Scientist: The target is a diphosphoinositol-polyphosphate diphosphatase from a flowering plant. Its sequence is: MKLDTCNGNIEASQSPPTGDDAEREGEEIFVPPLNFAMVDNGIFRSGFPEAANFGFLKSLRLRSVIYLCPEPYPEANSEFLKANGIRLYQFGIDGCKEPFVNIPDDTIREALKVVLDVRNHPVLIHCKRGKHRTGCLVGCLRRMQRWCLSSIFDEYQRFAAAKARVSDQRFIELFDISTFKNNPMSFSCSRK

The starting design is a 63-residue minibinder: RKRFIPHSKFFENLPLFSNFPEYLIELMLENPDIFVAQSSSDPELIEKFKKNLEELYEKRKKR

In silico complex, binder last:
Amino acid sequence: MKLDTCNGNIEASQSPPTGDDAEREGEEIFVPPLNFAMVDNGIFRSGFPEAANFGFLKSLRLRSVIYLCPEPYPEANSEFLKANGIRLYQFGIDGCKEPFVNIPDDTIREALKVVLDVRNHPVLIHCKRGKHRTGCLVGCLRRMQRWCLSSIFDEYQRFAAAKARVSDQRFIELFDISTFKNNPMSFSCSRK
Amino acid sequence: RKRFIPHSKFFENLPLFSNFPEYLIELMLENPDIFVAQSSSDPELIEKFKKNLEELYEKRKKR
Repeated sequence: MKLDTCNGNIEASQSPPTGDDAEREGEEIFVPPLNFAMVDNGIFRSGFPEAANFGFLKSLRLRSVIYLCPEPYPEANSEFLKANGIRLYQFGIDGCKEPFVNIPDDTIREALKVVLDVRNHPVLIHCKRGKHRTGCLVGCLRRMQRWCLSSIFDEYQRFAAAKARVSDQRFIELFDISTFKNNPMSFSCSRK
Repeated sequence: RKRFIPHSKFFENLPLFSNFPEYLIELMLENPDIFVAQSSSDPELIEKFKKNLEELYEKRKKR
């Protein structure tokens, strides 16, 4: 019927997700949000999570979410975070197109302090599509980790793809990491 | 000093995962295609990641 056309009858027409793992109790298929990736132990990135992604996000055991858009966090997403004890940090950055892109240095720095604080891990960083604003923040994190620029730009471009912006990459290149020498408590970097 | 660190080889460095919590290693093993396509679209690197992660998991289970 209408179930097999596109409206998610969980049946024959769509049930071939064979090779399933044990945690799939019929319909709990892990669906990662757009452009999901692991950045490091306890640090993840993505585009905007939707309700279909919440089961997957729960499996990550997140303690916090860094939301890089200026709009209010949607009610469904806020309810999900609240139900799972996940703290929201919002650092709104306008999603303008070139040539009107303006990446606020101070906003990126405040978000970095949250990312660098292991007490917030596991943390998910996301914006709308997980490309530009997320890519700027992750790129600046890689600067703090002393990655060479070619590797940083390679990572940025893998997510931004055809939408890669020179302004984002220039922002990452020019980002001044010396200001974190006076960072009081948040940059533990205590991996080893 | 750190003028060049080729982190594009992230998936080839098995010790980087030695400090990951067990639940995350298990989650990655159960869903390798979700986790291995992070900053690479090279199928050989993805397959090497899966293989290295399986070896790490088996070493932890050796007990």

Where does it sit?

Colleague: On a hydrophobic patch formed by target Phe30, Phe36, Met38, Phe44, Phe56 and Leu60, extending toward Trp147 and Arg158. Every structure and binding outcome here is computed, with no experiment behind it.

Scientist: Take Arg3 to Pro with Pro21 to Gln. The original loop residues only graze target Cys148 and Asn41, respectively. How does that variant rank against the start?

Colleague: Far below it in predicted binding, with no reliable pose. Adding one proline and removing another may upset the binder's loops, though neither edit is isolated.

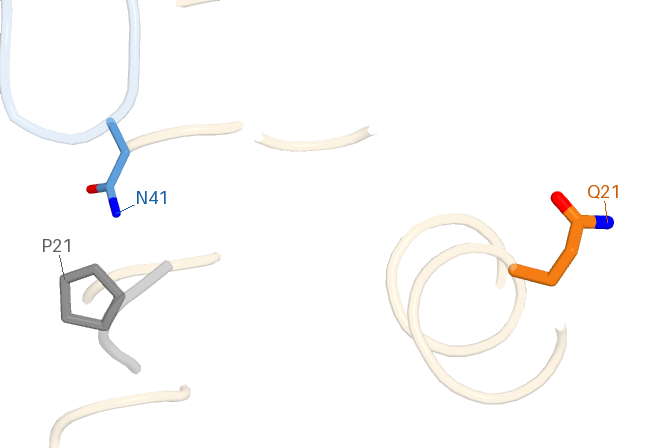
Pro21 to Gln near target Asn41, overlaid on the earlier pose, with the old side chain gray, the new one orange and target residues blue. Only one of the repeated predictions is pictured each time, with dashes for its possible hydrogen bonds; the text follows the consensus of the predictions, so the two can differ.

Scientist: Binder Phe20, in a loop, rests against target Met38 and Asn41. Does Phe20 to Lys lose affinity?

Colleague: Yes, predicted affinity falls sharply, and the binder has no clear placement. A flexible, charged chain is probably a poor substitute for a ring covering methionine.

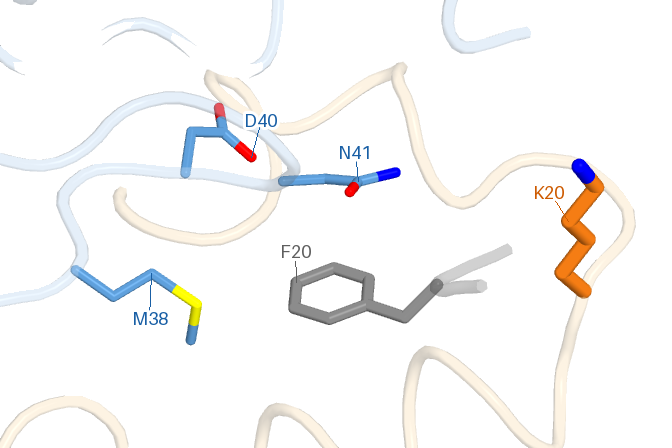
Phe20 to Lys on the earlier pose, with target Met38, Asp40 and Asn41.

Scientist: Leu24, in the binder's second helix, touches target Phe44. Tell me plainly whether Leu24 to Pro helps or harms.

Colleague: It harms predicted binding badly, leaving no dependable pose. Proline lacks the backbone hydrogen-bond donor and may distort the helix while giving up leucine's reach.

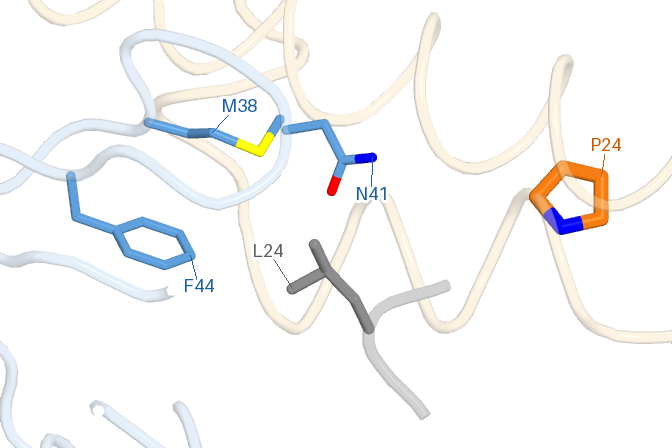
Leu24 to Pro on the earlier pose, with target Met38, Asn41 and Phe44.

Scientist: Binder Ile5 contacts target Arg146 and makes a backbone hydrogen bond to Ser151. Ile34, in the third helix, meets target Pro32, Phe36 and Phe56. Where does Ile5 to Lys with Ile34 to Leu rank?

Colleague: Far below the start in the predictions, without a trustworthy pose. Lysine might be repelled by target Arg146, but leucine's different branching could also matter.

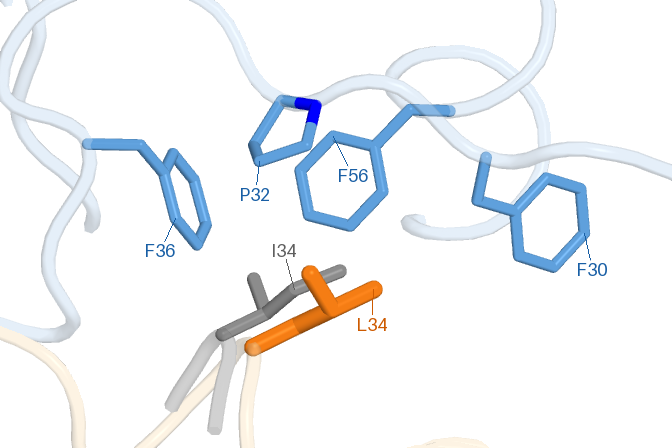
Ile34 to Leu, with target Phe30, Pro32, Phe36 and Phe56.

Scientist: In the binder's loops, Pro21 grazes target Asn41 and Gln38 lies against target Ala37. Does Pro21 to Arg with Gln38 to Arg cost affinity?

Colleague: Yes, a large loss is predicted, and the placement becomes uncertain. Two bulky, positive side chains may suit these loops poorly.

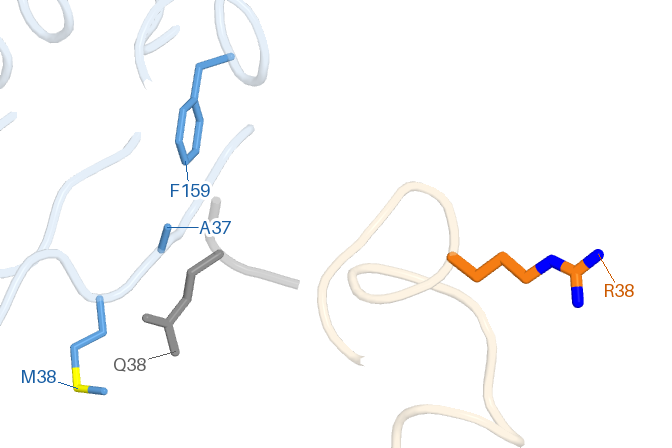
Gln38 to Arg on the earlier pose, with target Ala37, Met38 and Phe159.

Scientist: What about Ile5 to Val, beside target Arg146, with Leu27 to Ile, where the second helix meets target Phe30 and Ser59? Help or harm?

Colleague: Severe harm to modelled binding, with no convincing pose. Both edits stay hydrophobic, so shape may matter: valine is shorter, and isoleucine branches closer to the backbone than leucine.

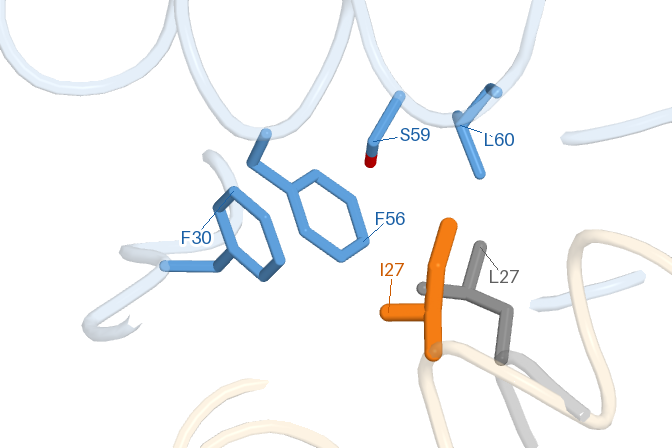
Leu27 to Ile, with target Phe30, Phe56, Ser59 and Leu60.

Scientist: How does Phe20 to Tyr with Leu27 to Phe rank? Those enlarge the side chains on target Met38 and Phe30, respectively.

Colleague: Far below the start, by prediction. No pose is dependable, so crowding from the hydroxyl or the new ring is only a guess.

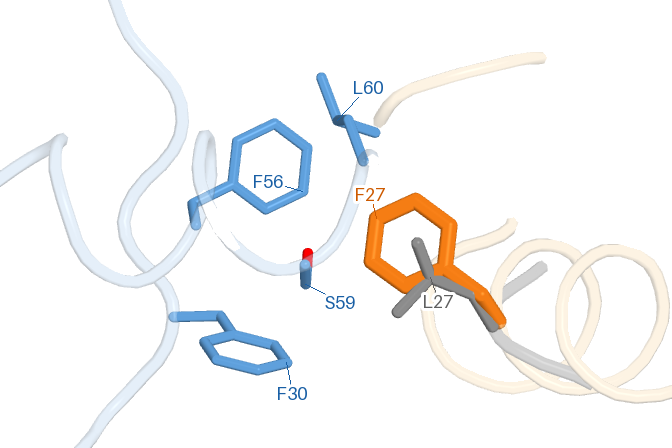
Leu27 to Phe on the earlier pose, with target Phe30, Phe56, Ser59 and Leu60.

Scientist: Glu30, in the binder's second helix, has no lasting target contact. Does Glu30 to Asp lose affinity?

Colleague: No, it gains predicted affinity and becomes the current lead. Aspartate keeps the charge on a shorter chain and has no lasting partner either, so contacts don't explain the gain.

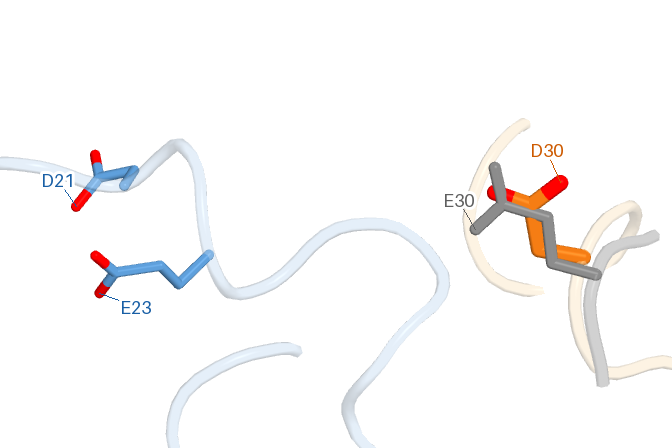
Glu30 to Asp, with target Asp21 and Glu23.

Scientist: In this lead, binder Gln38 touches target Ala37 and Phe159. Does Gln38 to Val help or harm?

Colleague: It greatly harms predicted binding, and no clear pose remains. The loop probably needs glutamine's reach or polar amide, and valine has neither.

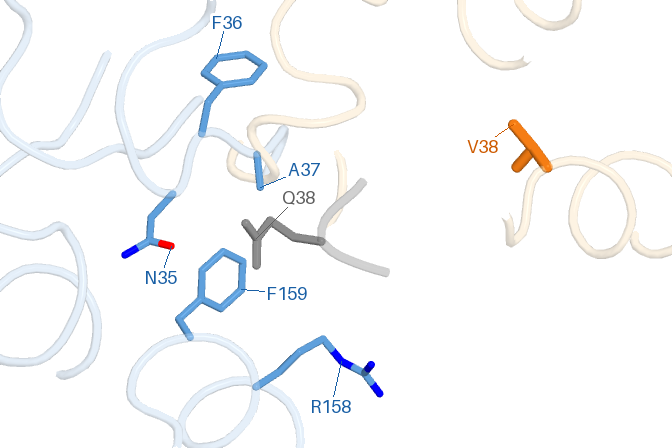
Gln38 to Val on the earlier pose, with target Ala37, Arg158 and Phe159.

Scientist: Suppose Gln38 to Val comes with Pro6 to Asn, at a loop residue that brushes target Ser151. Where does that rank?

Colleague: Far below the current lead in computed binding, again without a reliable placement. The valine alone could account for that.

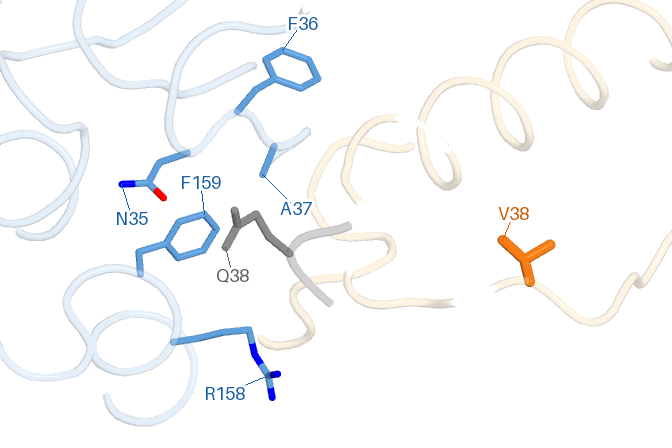
Gln38 to Val on the earlier pose, near target Asn35, Ala37 and Phe159.

Scientist: And Gln38 to Val with Ile34 to Ala, trimming the side chain on target Pro32, Phe36 and Phe56? Is affinity lost?

Colleague: Yes, heavily, in the prediction, and the pose is unresolved. Since valine does this by itself, we learn little about the alanine.

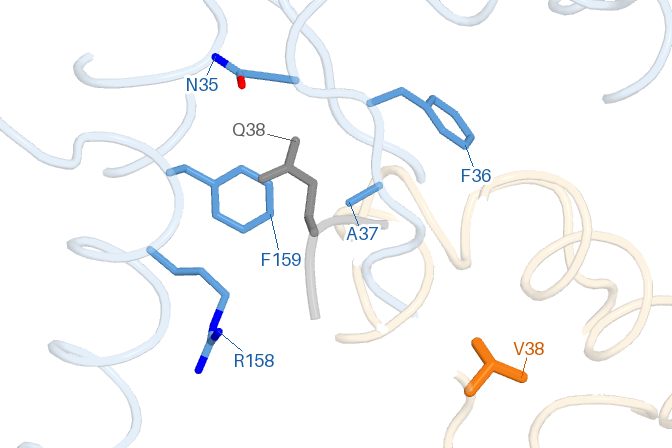
Gln38 to Val on the earlier pose, beside target Phe36, Ala37 and Phe159.

Scientist: Binder Phe11, in the first helix, shares target Met38 with binder Phe20. Does Phe11 to Tyr with Phe20 to His help or harm?

Colleague: Expected binding suffers greatly, with no credible pose. Both rings become more polar, which may suit the methionine poorly.

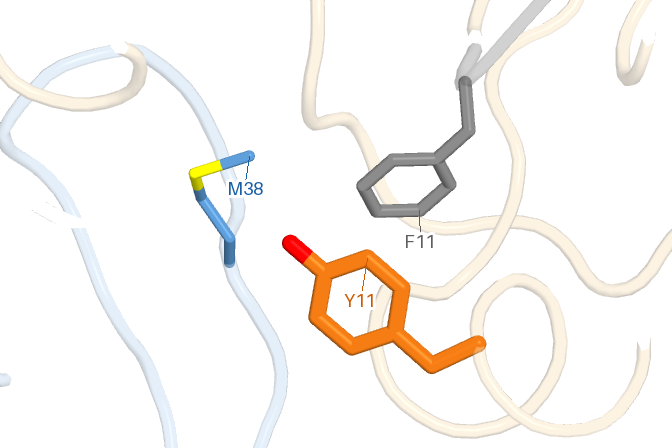
Phe11 to Tyr on the earlier pose, with target Met38.

Scientist: Binder Arg3 now skims target Arg146 and Trp147, while His7, in the first helix, touches target Glu155. How does Arg3 to Lys with His7 to Gln rank?

Colleague: Above the current lead in predicted binding, so both edits carry forward. The pose shifts: Lys3 has no regular partner, and Gln7 lies on target Trp147. Binder Ser18, Phe35 and Phe49 pick up target Asn41, Phe44 and Met38, respectively. Binder Phe11 loses its packing on Met38, and binder Asn19 its backbone hydrogen bond to Asn41. The gain may come from this overall reseating.

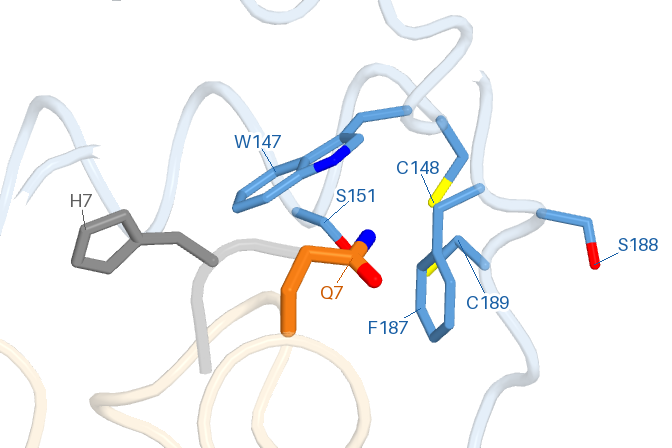
His7 to Gln, with the old binder overlaid on the new pose, near target Trp147, Cys148 and Ser151.

Scientist: Does Gln7 to Met with Phe20 to Leu lose affinity? The glutamine touches target Trp147, and the ring touches target Met38 and Asn41.

Colleague: Yes, predicted affinity drops, so the lead stands. In a shifted pose, Met7 has no stable contact and Leu20 keeps only Asn41. Binder Phe35 also leaves target Phe44, and binder Phe49 leaves target Met38. Thinner coverage of the hydrophobic patch is a plausible cause.

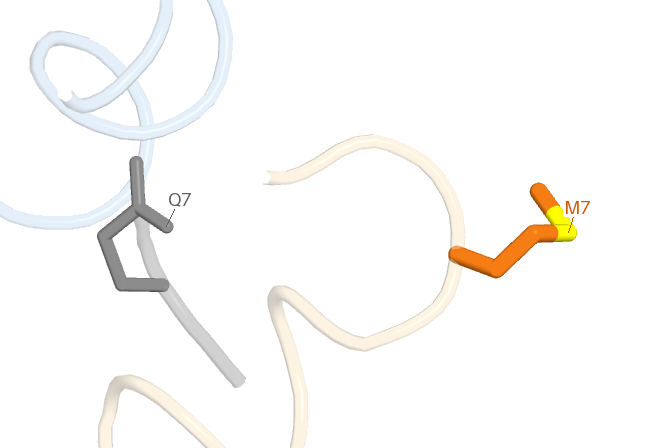
Gln7 to Met, with the old binder overlaid on the new pose.

Scientist: Binder Phe11 lightly touches several target residues, including Met38 and Trp147, and the loop backbone at Ser39 hydrogen-bonds to target Arg158. Does Phe11 to Leu with Ser39 to Asp help or harm?

Colleague: It harms modelled binding severely, leaving the placement in doubt. Aspartate near arginine looks attractive, but the existing bond uses the backbone, which the edit might reshape. Losing the ring could also contribute.

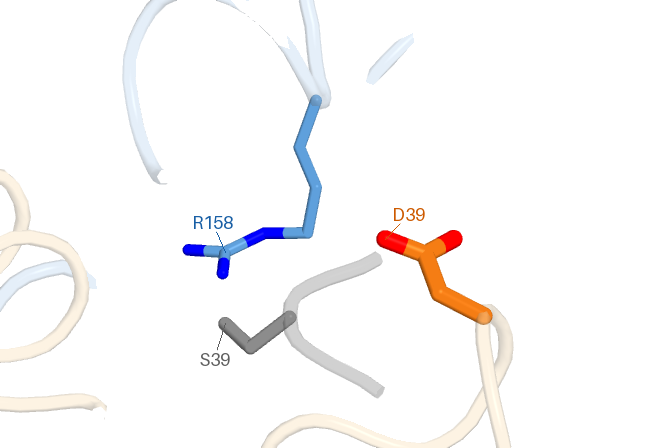
Ser39 to Asp on the earlier pose, with target Arg158.

Scientist: How does Ile34 to Ala with Leu45 to Ile rank? Ile34 still sits on target Pro32, Phe36 and Phe56, while Leu45, in the fourth helix, has no consistent target contact.

Colleague: Above the current lead, by prediction, and it takes over. Ala34 only brushes target Phe30, Pro32, Phe36 and Ala37, and Ile45 gains no partner. The contacts don't explain the improvement, and neither edit can take sole credit.

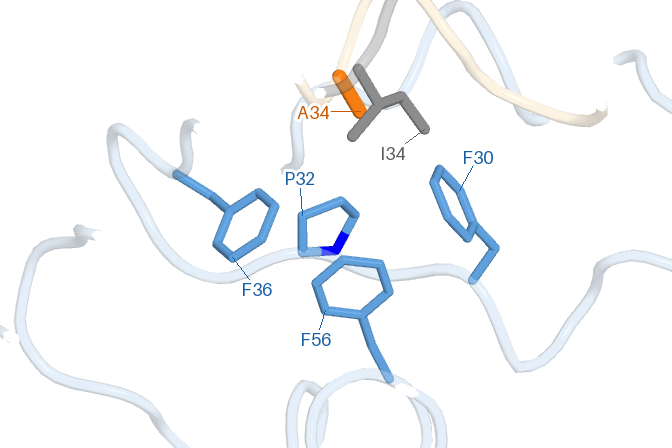
Ile34 to Ala, with target Phe30, Pro32, Phe36 and Phe56.

Scientist: Binder Pro6 now has no regular contact, and Leu24 still meets target Phe44. Does Pro6 to Ala with Leu24 to Phe lose affinity?

Colleague: Yes, the predicted loss is large, with no reliable pose. Taken with the earlier proline at 24, it suggests that spot fits leucine closely, though the ring isn't tested alone.

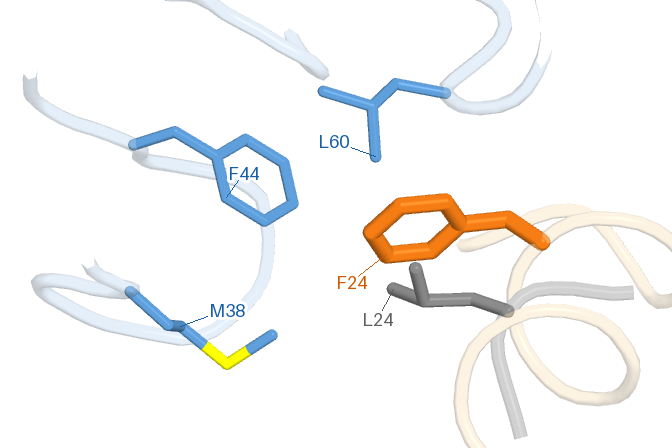
Leu24 to Phe, with target Met38, Phe44 and Leu60.

Scientist: Consider Pro6 to Asn with Glu55 to Ile, the latter in the fourth helix. Neither original residue holds a target contact. Help or harm?

Colleague: It helps predicted binding, and both edits are kept. Neither new residue holds a contact either, so any effect is presumably indirect, perhaps through loop flexibility or helix packing.

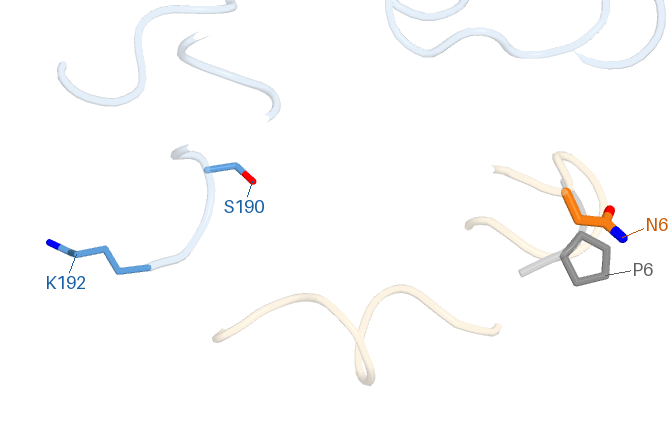
Pro6 to Asn, with target Ser190 and Lys192.

Scientist: Which design comes out best overall?

Colleague: That one, with a confidently modelled interface and predicted binding far above the start. It carries Arg3 to Lys, Pro6 to Asn, His7 to Gln, Glu30 to Asp, Ile34 to Ala, Leu45 to Ile and Glu55 to Ile: RKKFINQSKFFENLPLFSNFPEYLIELMLDNPDAFVAQSSSDPEIIEKFKKNLEILYEKRKKR

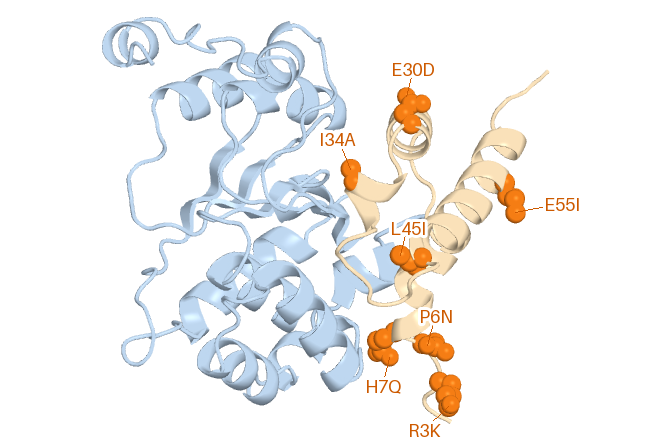
The final complex, with the target pale blue, the binder pale orange and side chains that differ from the start as orange spheres.

Scientist: So what does this target want from a binder?

Colleague: The predictions favor a closely fitted hydrophobic center. Binder Phe20 covers target Met38, Leu24 meets target Phe44, Leu27 meets target Phe30, and Phe35 spans the patch while making a backbone hydrogen bond with Met38. Alanine suffices at binder position 34.

At the edges, they favor neutral polar side chains. Binder Gln7 hydrogen-bonds to the backbone of target Arg146 and Cys148, and joins binder Ile5, Phe10 and Phe11 around target Trp147. Binder Gln38 hydrogen-bonds to target Asn35 and Arg158, with its loop's backbone also holding that arginine.

The clearest things to avoid in the binder are lysine at 20, proline at 24 and valine at 38. Other replacements there, and those at 5, 11, 21, 27 and 39, fare poorly too, but appear only in pairs, so their individual costs remain uncertain.